The CinA C-terminal domain-containing protein poses a problem of mixed chemistry. The site is a strand beside a helix, where backbone groups able to form hydrogen bonds lie among both charged and nonpolar side chains, and a binder must make up for the water it displaces from the polar groups.

Target sequence: MTSLTARLVAELRARHQTVATAESLTAGLLSAELAAVPGASAVLRGGLVVYATELKATLAGVDPGLLAAHGAVHPQVAVQLAIGARDRCGATWGLGLTGVAGPDPQDGVSPGTVYLGLAGPGVAEVTELGLTGDRQAVRAASVRAALESLLNAVTSGDLHSGVP

Starting minibinder, 63 residues: MRLEELNFEFTGSSKEEVDELFKRRLGEAPEVPARQIELHKARVIDPRGNHVLRTRIDYEPAE

In silico complex, binder last:
């Protein structure tokens, strides 16, 4: 159990906020990492494993036209995965992950390229990750990046979300 | 071996402008990209319409 994950769960719990996930390349590793923290049931609503491209549309609500035009590894797909996870699971925050773990490229995208979507109160963002290492290293680094992104958003929301 | 973290932020009128600012900044510290392990690039459009690129580079410092 990492101190990063435990801190994120504590910050979410303190704010009565929840998270849900939509995962492709990480295939449930993000949800599993969150669930490993004692007390996670108060904050983790659930997750979708949308490994096949068409399941991103049918389970997570990603626009089928976007998938047809650009494939599964695309920044807007990651944003829509995050939105879908949040809305389908009834969570405060959604995290979406799609990318190429390797060793082969996918849809013209090289291994190590991962898009991370984050959706929440006043937030719909994407981060492009350029990750190194083998397939498992890319998947593990994607999980860490998602946790960090959410932690930053949750704690920065206190600093940024003050109504002017 | 421990990784070190560098963070940069660039603002410009287009995606292409902020990408070029980032490239130029990396050219001033060539040891960082040579030892890079992870790159994170987050993009937002601020309320005035400016492109903002926030980057984080995790790299291995030289001994």

Every structure and binding effect here is a computed estimate, presumably sensible but not measured.

At the start, the binder's second strand runs along the target strand. Binder L39 and K41 pair backbone to backbone with target G130 and E128, and binder I37 has a backbone hydrogen bond to target T132. Binder E38 rests on target L131, and binder H40 on target L129 and A145. From the third strand, binder R56 forms a salt bridge with E148 on the target helix.

## Trial 1

Q: What follows from changing the binder's I to M at position 37, L to H at 39, R to K at 43 and R to I at 56?

A: The variant ranks worse than the start. No reliable complex is predicted, so its contacts are unknown. Isoleucine cannot keep the salt bridge from binder R56 to target E148, which is one plausible cost.

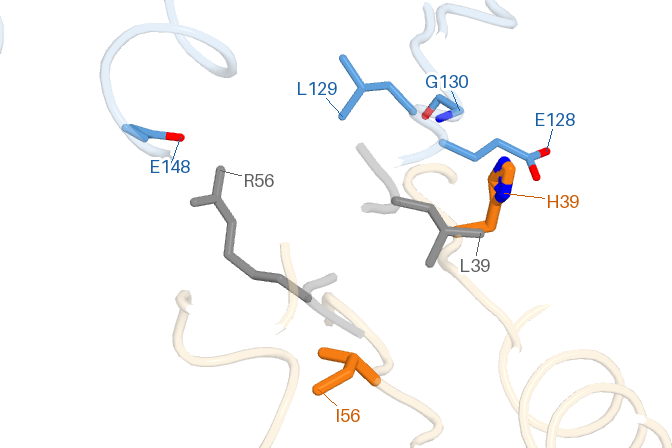
L to H at position 39 and R to I at 56, overlaid on the earlier pose near target G130 and E148, with old side chains gray, new ones orange and target residues blue. Dashes in these pictures mark polar contacts in a single prediction; the description keeps to bonds found in a majority of the models.

## Trial 2

Q: How does the start respond to E to G at position 38, K to I at 41 and A to M at 42?

A: It is predicted to bind more weakly, and its placement becomes uncertain. Glycine removes the side chain that lay against target L131 and may also loosen the binder strand.

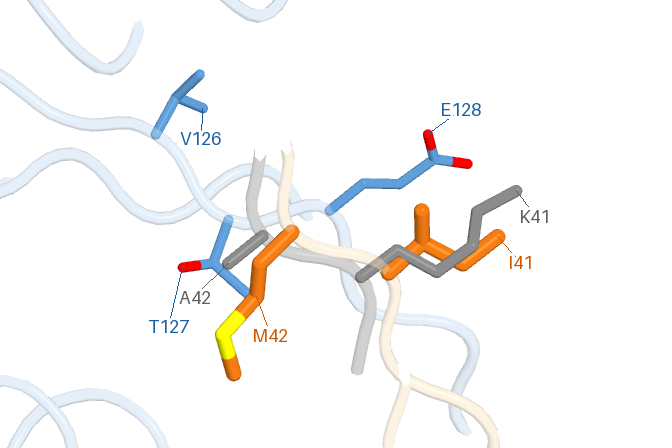
K to I at position 41 and A to M at 42, overlaid on the earlier pose near target V126, T127 and E128.

## Trial 3

Q: What about I to T at position 37, L to V at 39, A to G at 42 and V to I at 44?

A: The calculation disfavors this set and finds no dependable arrangement. The backbone bonds to target T132 and G130 could in principle survive new side chains, so the old contacts do not explain the result.

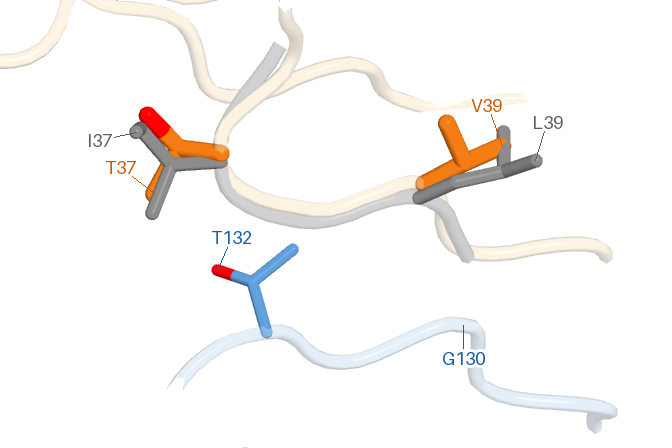
L to V at position 39 and I to T at 37, overlaid on the earlier pose near target G130 and T132.

## Trial 4

Q: How do L to Q at position 39, H to M at 40 and R to Y at 56 fare?

A: This variant is expected to be a weaker binder, with no clear docking position. Tyrosine lacks the charge that complemented target E148, and methionine may fit target L129 and A145 differently from a flat histidine ring.

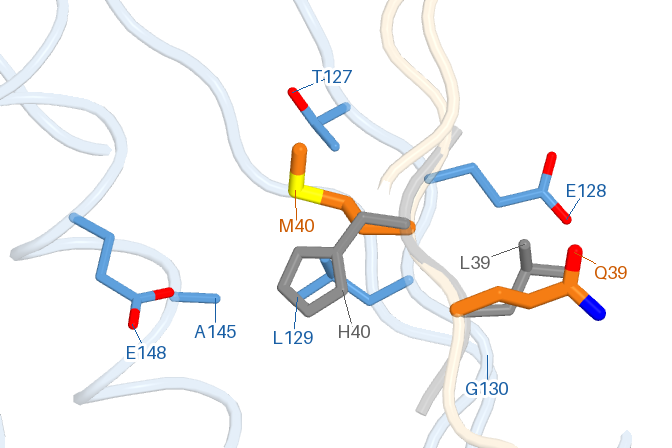
H to M at position 40 and L to Q at 39, overlaid on the earlier pose near target L129, G130 and A145.

## Trial 5

Q: What comes of I to V at position 37, H to R at 40 and K to Q at 41?

A: Together they are predicted to be damaging, and the complex is poorly defined. Arginine may be too long for the histidine's place against target L129 and A145, and it could bring positive charge near target R144.

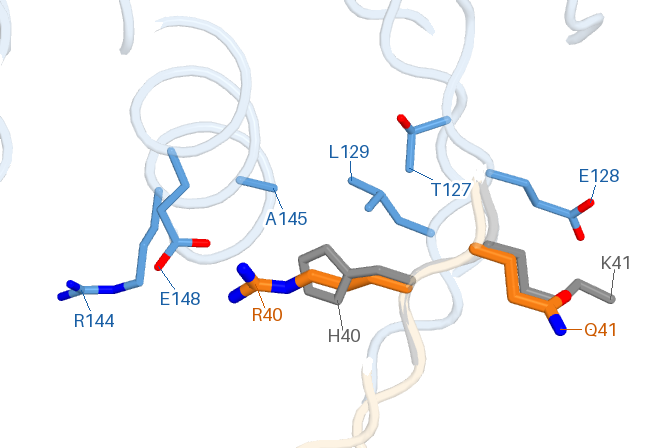
H to R at position 40 and K to Q at 41, overlaid on the earlier pose near target E128, L129 and R144.

## Trial 6

Q: Where do L to V at position 39, H to E at 40, K to S at 41 and A to E at 42 leave the design?

A: It ranks worse and cannot be placed reliably. The binder strand becomes more negative opposite target E125, E128 and E148, so repulsion is a reasonable inference.

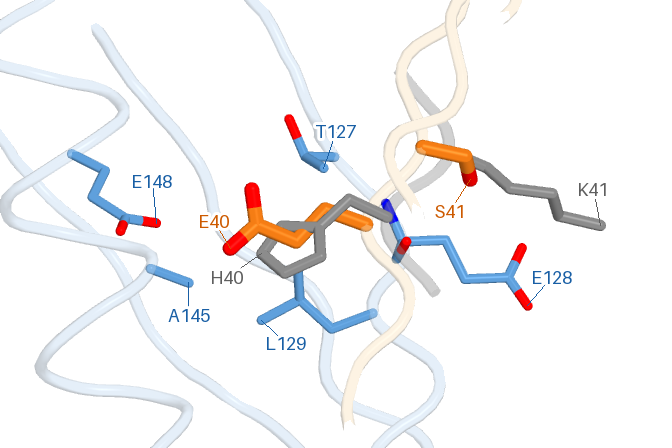
H to E at position 40 and K to S at 41, overlaid on the earlier pose near target E128 and E148.

## Trial 7

Q: What is the effect of A to Y at position 29, Q to S at 36, I to V at 37 and H to I at 40?

A: The variant ranks about the same, and the start remains the running best. The binder shifts, however: its residue 40 leaves target L129 and A145 and only grazes A124, while binder V37 and L39 meet target L159 and V123. The mutated loop positions, 29 and 36, make no lasting contact. Similar rankings can thus hide different interfaces.

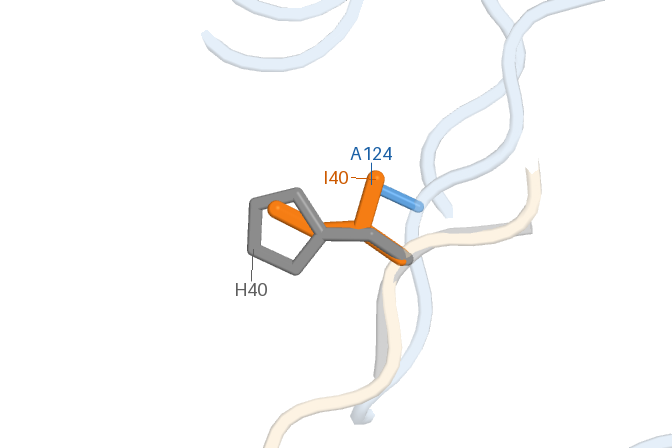
H to I at position 40 near target A124, with the old binder overlaid on the new pose.

## Trial 8

Q: What follows from I to V at position 37, R to Y at 43 and V to S at 44?

A: The variant is predicted to bind far more tightly and becomes the running best, carrying all three mutations forward. Where binder R43 only brushed target V126, Y43 packs against it and pairs with its backbone. An aromatic ring plausibly suits this nonpolar neighbor and helps extend the strand pairing, though no mutation is tested alone.

Binder V37 keeps the bond to target T132, and binder S44 lightly touches target A124 and E125. Target E125 also gains packing from binder A42 and a salt bridge from binder R54.

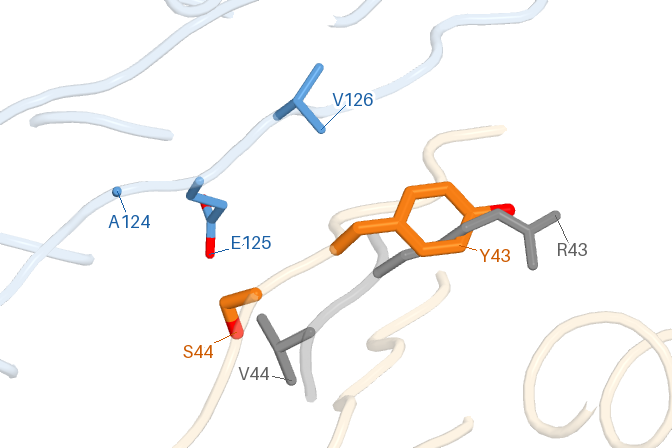
R to Y at position 43 and V to S at 44, beside target A124, E125 and V126.

## Trial 9

Q: How does the running best respond to V to T at position 37, H to R at 40, K to Y at 41 and R to Y at 56?

A: It ranks worse. The binder docks differently, with its residue 41 pairing with target G130 instead of E128, and its R40 lying on target L131 and T132. Binder residues 37 and 56 lose their hold on the target. The strand appears to have slipped along its partner.

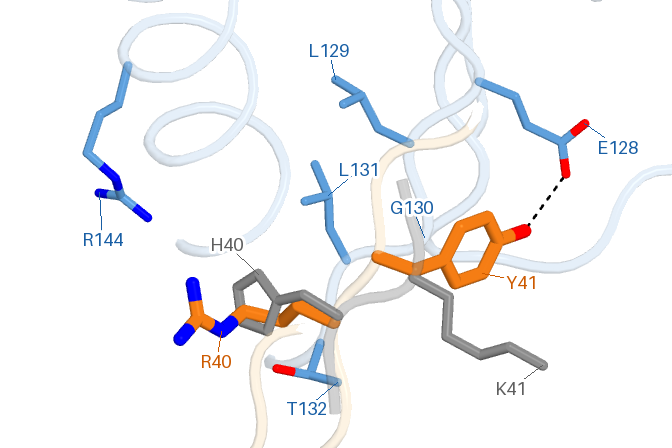
H to R at position 40 and K to Y at 41 near target E128 through T132, with the old binder overlaid on the new pose.

## Trial 10

Q: What about H to V at position 40, K to H at 41 and S to L at 44?

A: A much weaker binder is expected, and no trustworthy complex emerges. Valine may be too short to span target L129 and A145, while histidine at 41 gives up most of the positive charge near target E128.

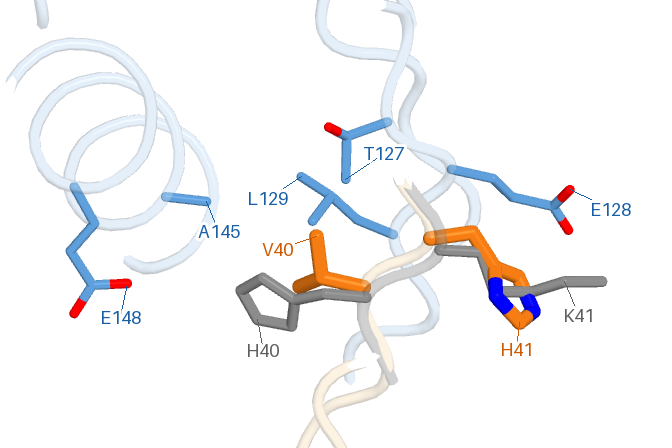
K to H at position 41 and H to V at 40, overlaid on the earlier pose near target E128, L129 and A145.

## Trial 11

Q: How do E to R at position 38, K to L at 41 and R to E at 54 fare?

A: They are strongly disfavored by the calculation, which leaves the binding geometry unresolved. In the running best, binder E38 forms a salt bridge with target R144, as binder R54 does with target E125. The reversals would set like charges face to face, probably turning attraction into repulsion.

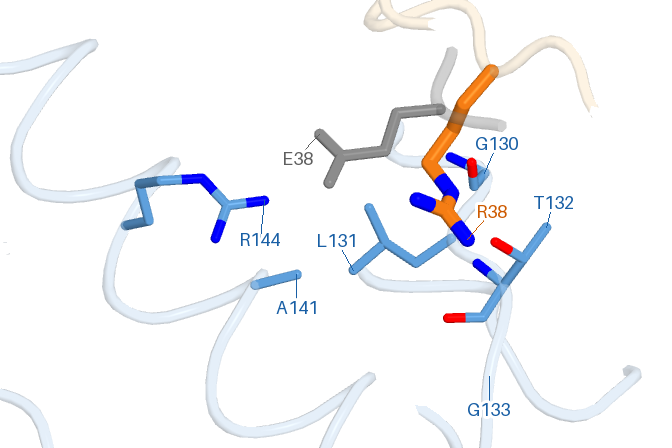
E to R at position 38, overlaid on the earlier pose near target L131 and R144.

## Trial 12

Q: What comes of H to I at position 40, A to R at 42, T to V at 55 and E to R at 63?

A: The design ranks far worse. Binder I40 keeps target L129 but loses A145, and binder R42 keeps target T127 but loses E125. The salt bridge from binder R54 to target E125 also disappears. Binder positions 55 and 63 have no stable contact before or after, so the losses around 40 and 42 seem the likelier cause.

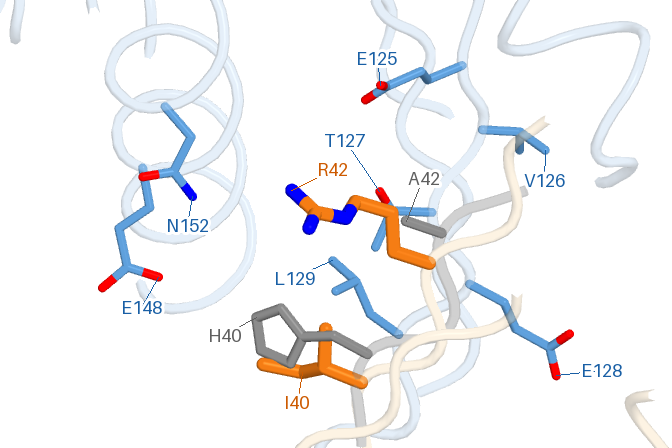
H to I at position 40 and A to R at 42, beside target E125, T127 and L129.

## Trial 13

Q: What is the effect of L to F at position 39, K to Y at 41, Y to P at 43 and R to F at 56?

A: The set is predicted to be very damaging, with no credible placement. Proline lacks the backbone NH used in strand pairing, which may break the link to target V126. Phenylalanine cannot form the salt bridge with target E148.

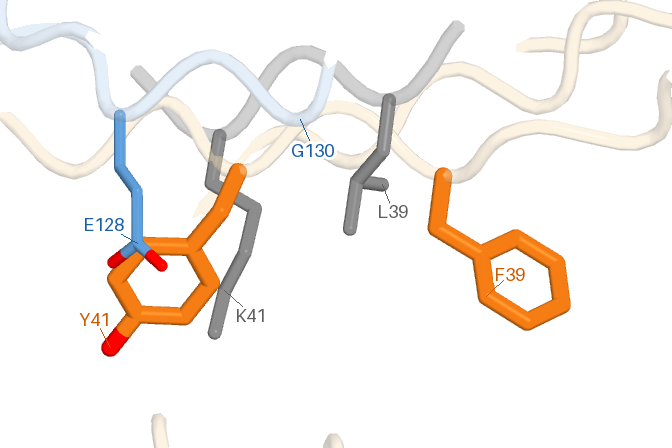
L to F at position 39 and K to Y at 41, overlaid on the earlier pose near target E128 and G130.

## Trial 14

Q: Where do A to Y at position 29, V to K at 37, A to R at 42 and Y to F at 43 leave the design?

A: It is expected to be a stronger binder, and all four mutations pass into the running best. Binder K37 adds backbone pairing with target T132. Binder R42 stays against target T127 and takes over from binder R54 in the salt bridge to target E125. Binder F43 keeps its hold on target V126, suggesting that the hydroxyl is dispensable, and also reaches target E128. That glutamate gains a salt bridge from K15 on the binder's first helix, while binder Y29 makes no lasting contact.

The same arginine at 42 formed no salt bridge in trial 12, so its value seems to depend on its neighbors.

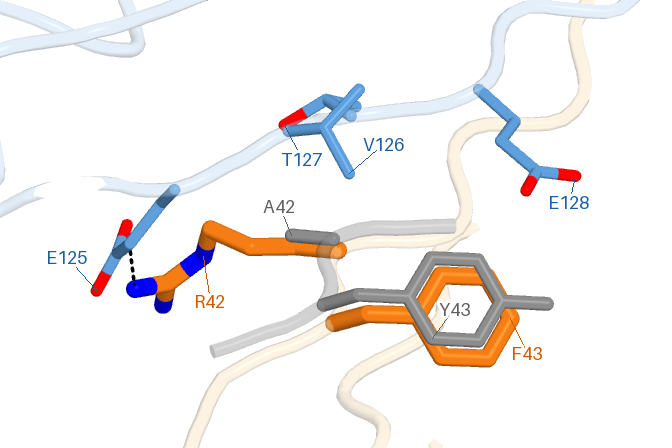
Y to F at position 43 and A to R at 42, beside target E125 through E128.

## Trial 15

Q: What follows from K to L at position 37, L to I at 39 and R to Q at 42?

A: The variant is predicted to bind far more weakly. Binder residue 39 replaces 37 as the backbone partner of target T132, and binder Q42 lies on target L129, away from E125. Losing the salt bridge there may help the strand slide into this different alignment.

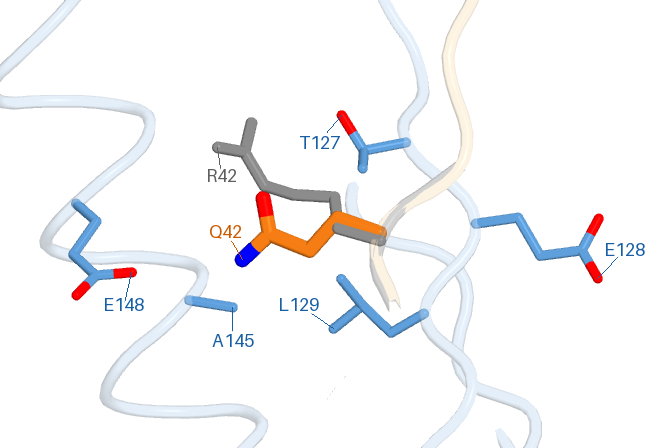
R to Q at position 42 near target T127 and L129, with the old binder overlaid on the new pose.

## Trial 16

Q: How do Q to H at position 36, E to D at 38 and F to A at 43 fare?

A: The calculation strongly disfavors them. Binder D38 still rests on target L131 but loses the salt bridge to R144, presumably because it is shorter. Binder A43 gives up both packing and backbone pairing, and binder K15 and S44 lose target E128 and E125, respectively. Binder position 36 remains a glancing contact.

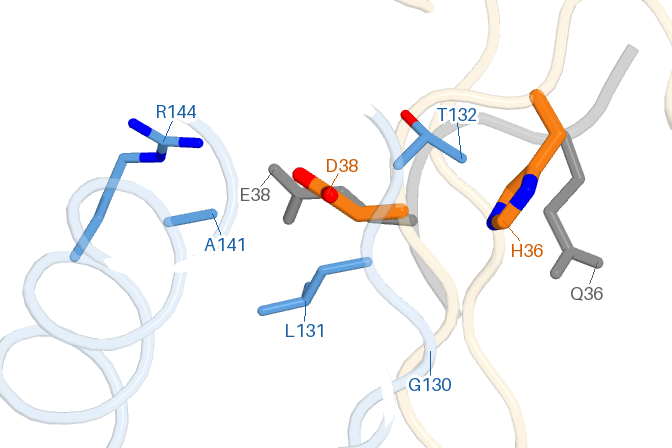
E to D at position 38 and Q to H at 36, beside target L131, T132 and R144.

## Trial 17

Q: What about K to Q at position 37, L to Q at 39, K to H at 41 and R to N at 42?

A: This variant ranks far worse. Binder positions 39 and 41 keep their backbone pairing, but 37 loses its bonds to target T132. Binder N42 hydrogen-bonds to target E125 and T127 in place of the salt bridge. Binder K15 and F43 also release target E128, and binder S44 releases target E125. Central pairing alone appears insufficient.

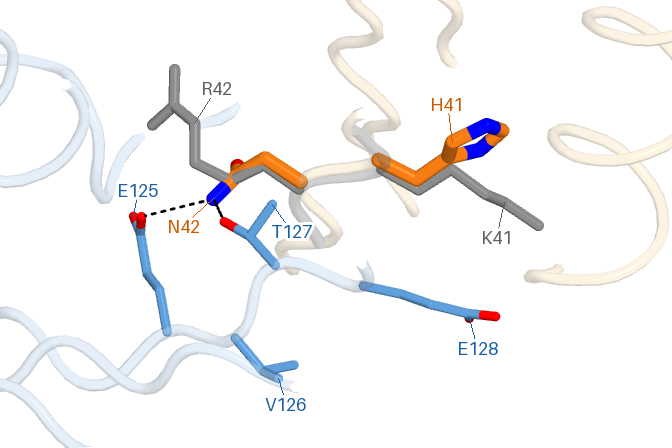
R to N at position 42 and K to H at 41, beside target E125, T127 and E128.

## Trial 18

Q: What comes of K to P at position 37, F to W at 43 and H to Y at 51?

A: A much weaker binder is expected. Both ends of the pairing come undone, with binder P37 only skimming target G130 and T132, and binder W43 hardly meeting target V126. Binder K15, R42 and S44 lose contacts too, while position 51 stays unengaged. Proline's missing NH and tryptophan's bulk are both plausible causes.

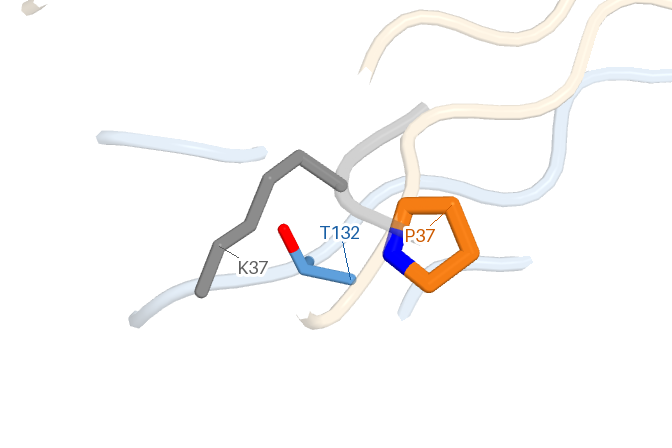
K to P at position 37, beside target T132.

## Trial 19

Q: What is the effect of L to R at position 39, F to S at 43, S to F at 44 and R to V at 56?

A: The combination is predicted to be severely damaging, and the binder has no reliable position. Serine removes the ring that covered target V126 and E128, and valine removes the charge facing target E148. Either loss could contribute.

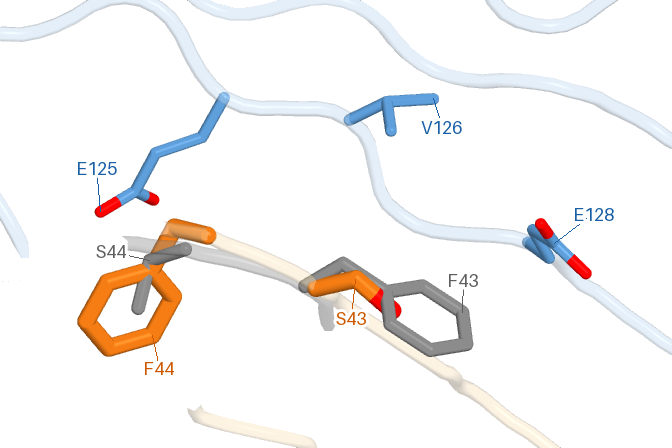
F to S at position 43 and S to F at 44, overlaid on the earlier pose near target E125, V126 and E128.

## What the target wants

The overall best is the design from trial 14, which ranks far better than the start and differs from it by Y29, K37, R42, F43 and S44.

Final sequence: MRLEELNFEFTGSSKEEVDELFKRRLGEYPEVPARQKELHKRFSIDPRGNHVLRTRIDYEPAE

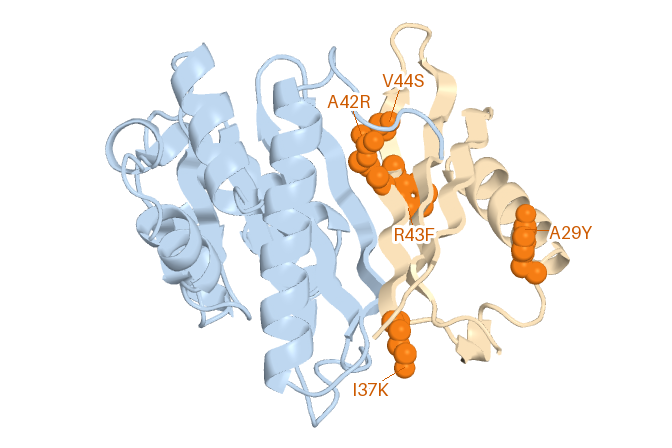
The whole final complex, with the target pale blue, the binder pale orange and side chains that differ from the start as orange spheres.

The predictions favor a binder strand paired along its length, with positions 37, 39, 41 and 43 bonded to the backbone of target T132, G130, E128 and V126. They favor phenylalanine or tyrosine at binder position 43, over target V126. The best design also keeps histidine at 40 against target L129 and a small serine at 44 against target E125.

Around that strand, the predictions favor complementary charges with enough reach: binder E38 for target R144, and binder R42, K15 and R56 for target E125, E128 and E148. They disfavor variants with proline or glycine in the pairing strand, reversed charges, a small residue or tryptophan at 43, or an uncharged residue at 56, and no variant replacing H40 ranks better. Because every trial combines mutations, these preferences for individual positions remain inferences.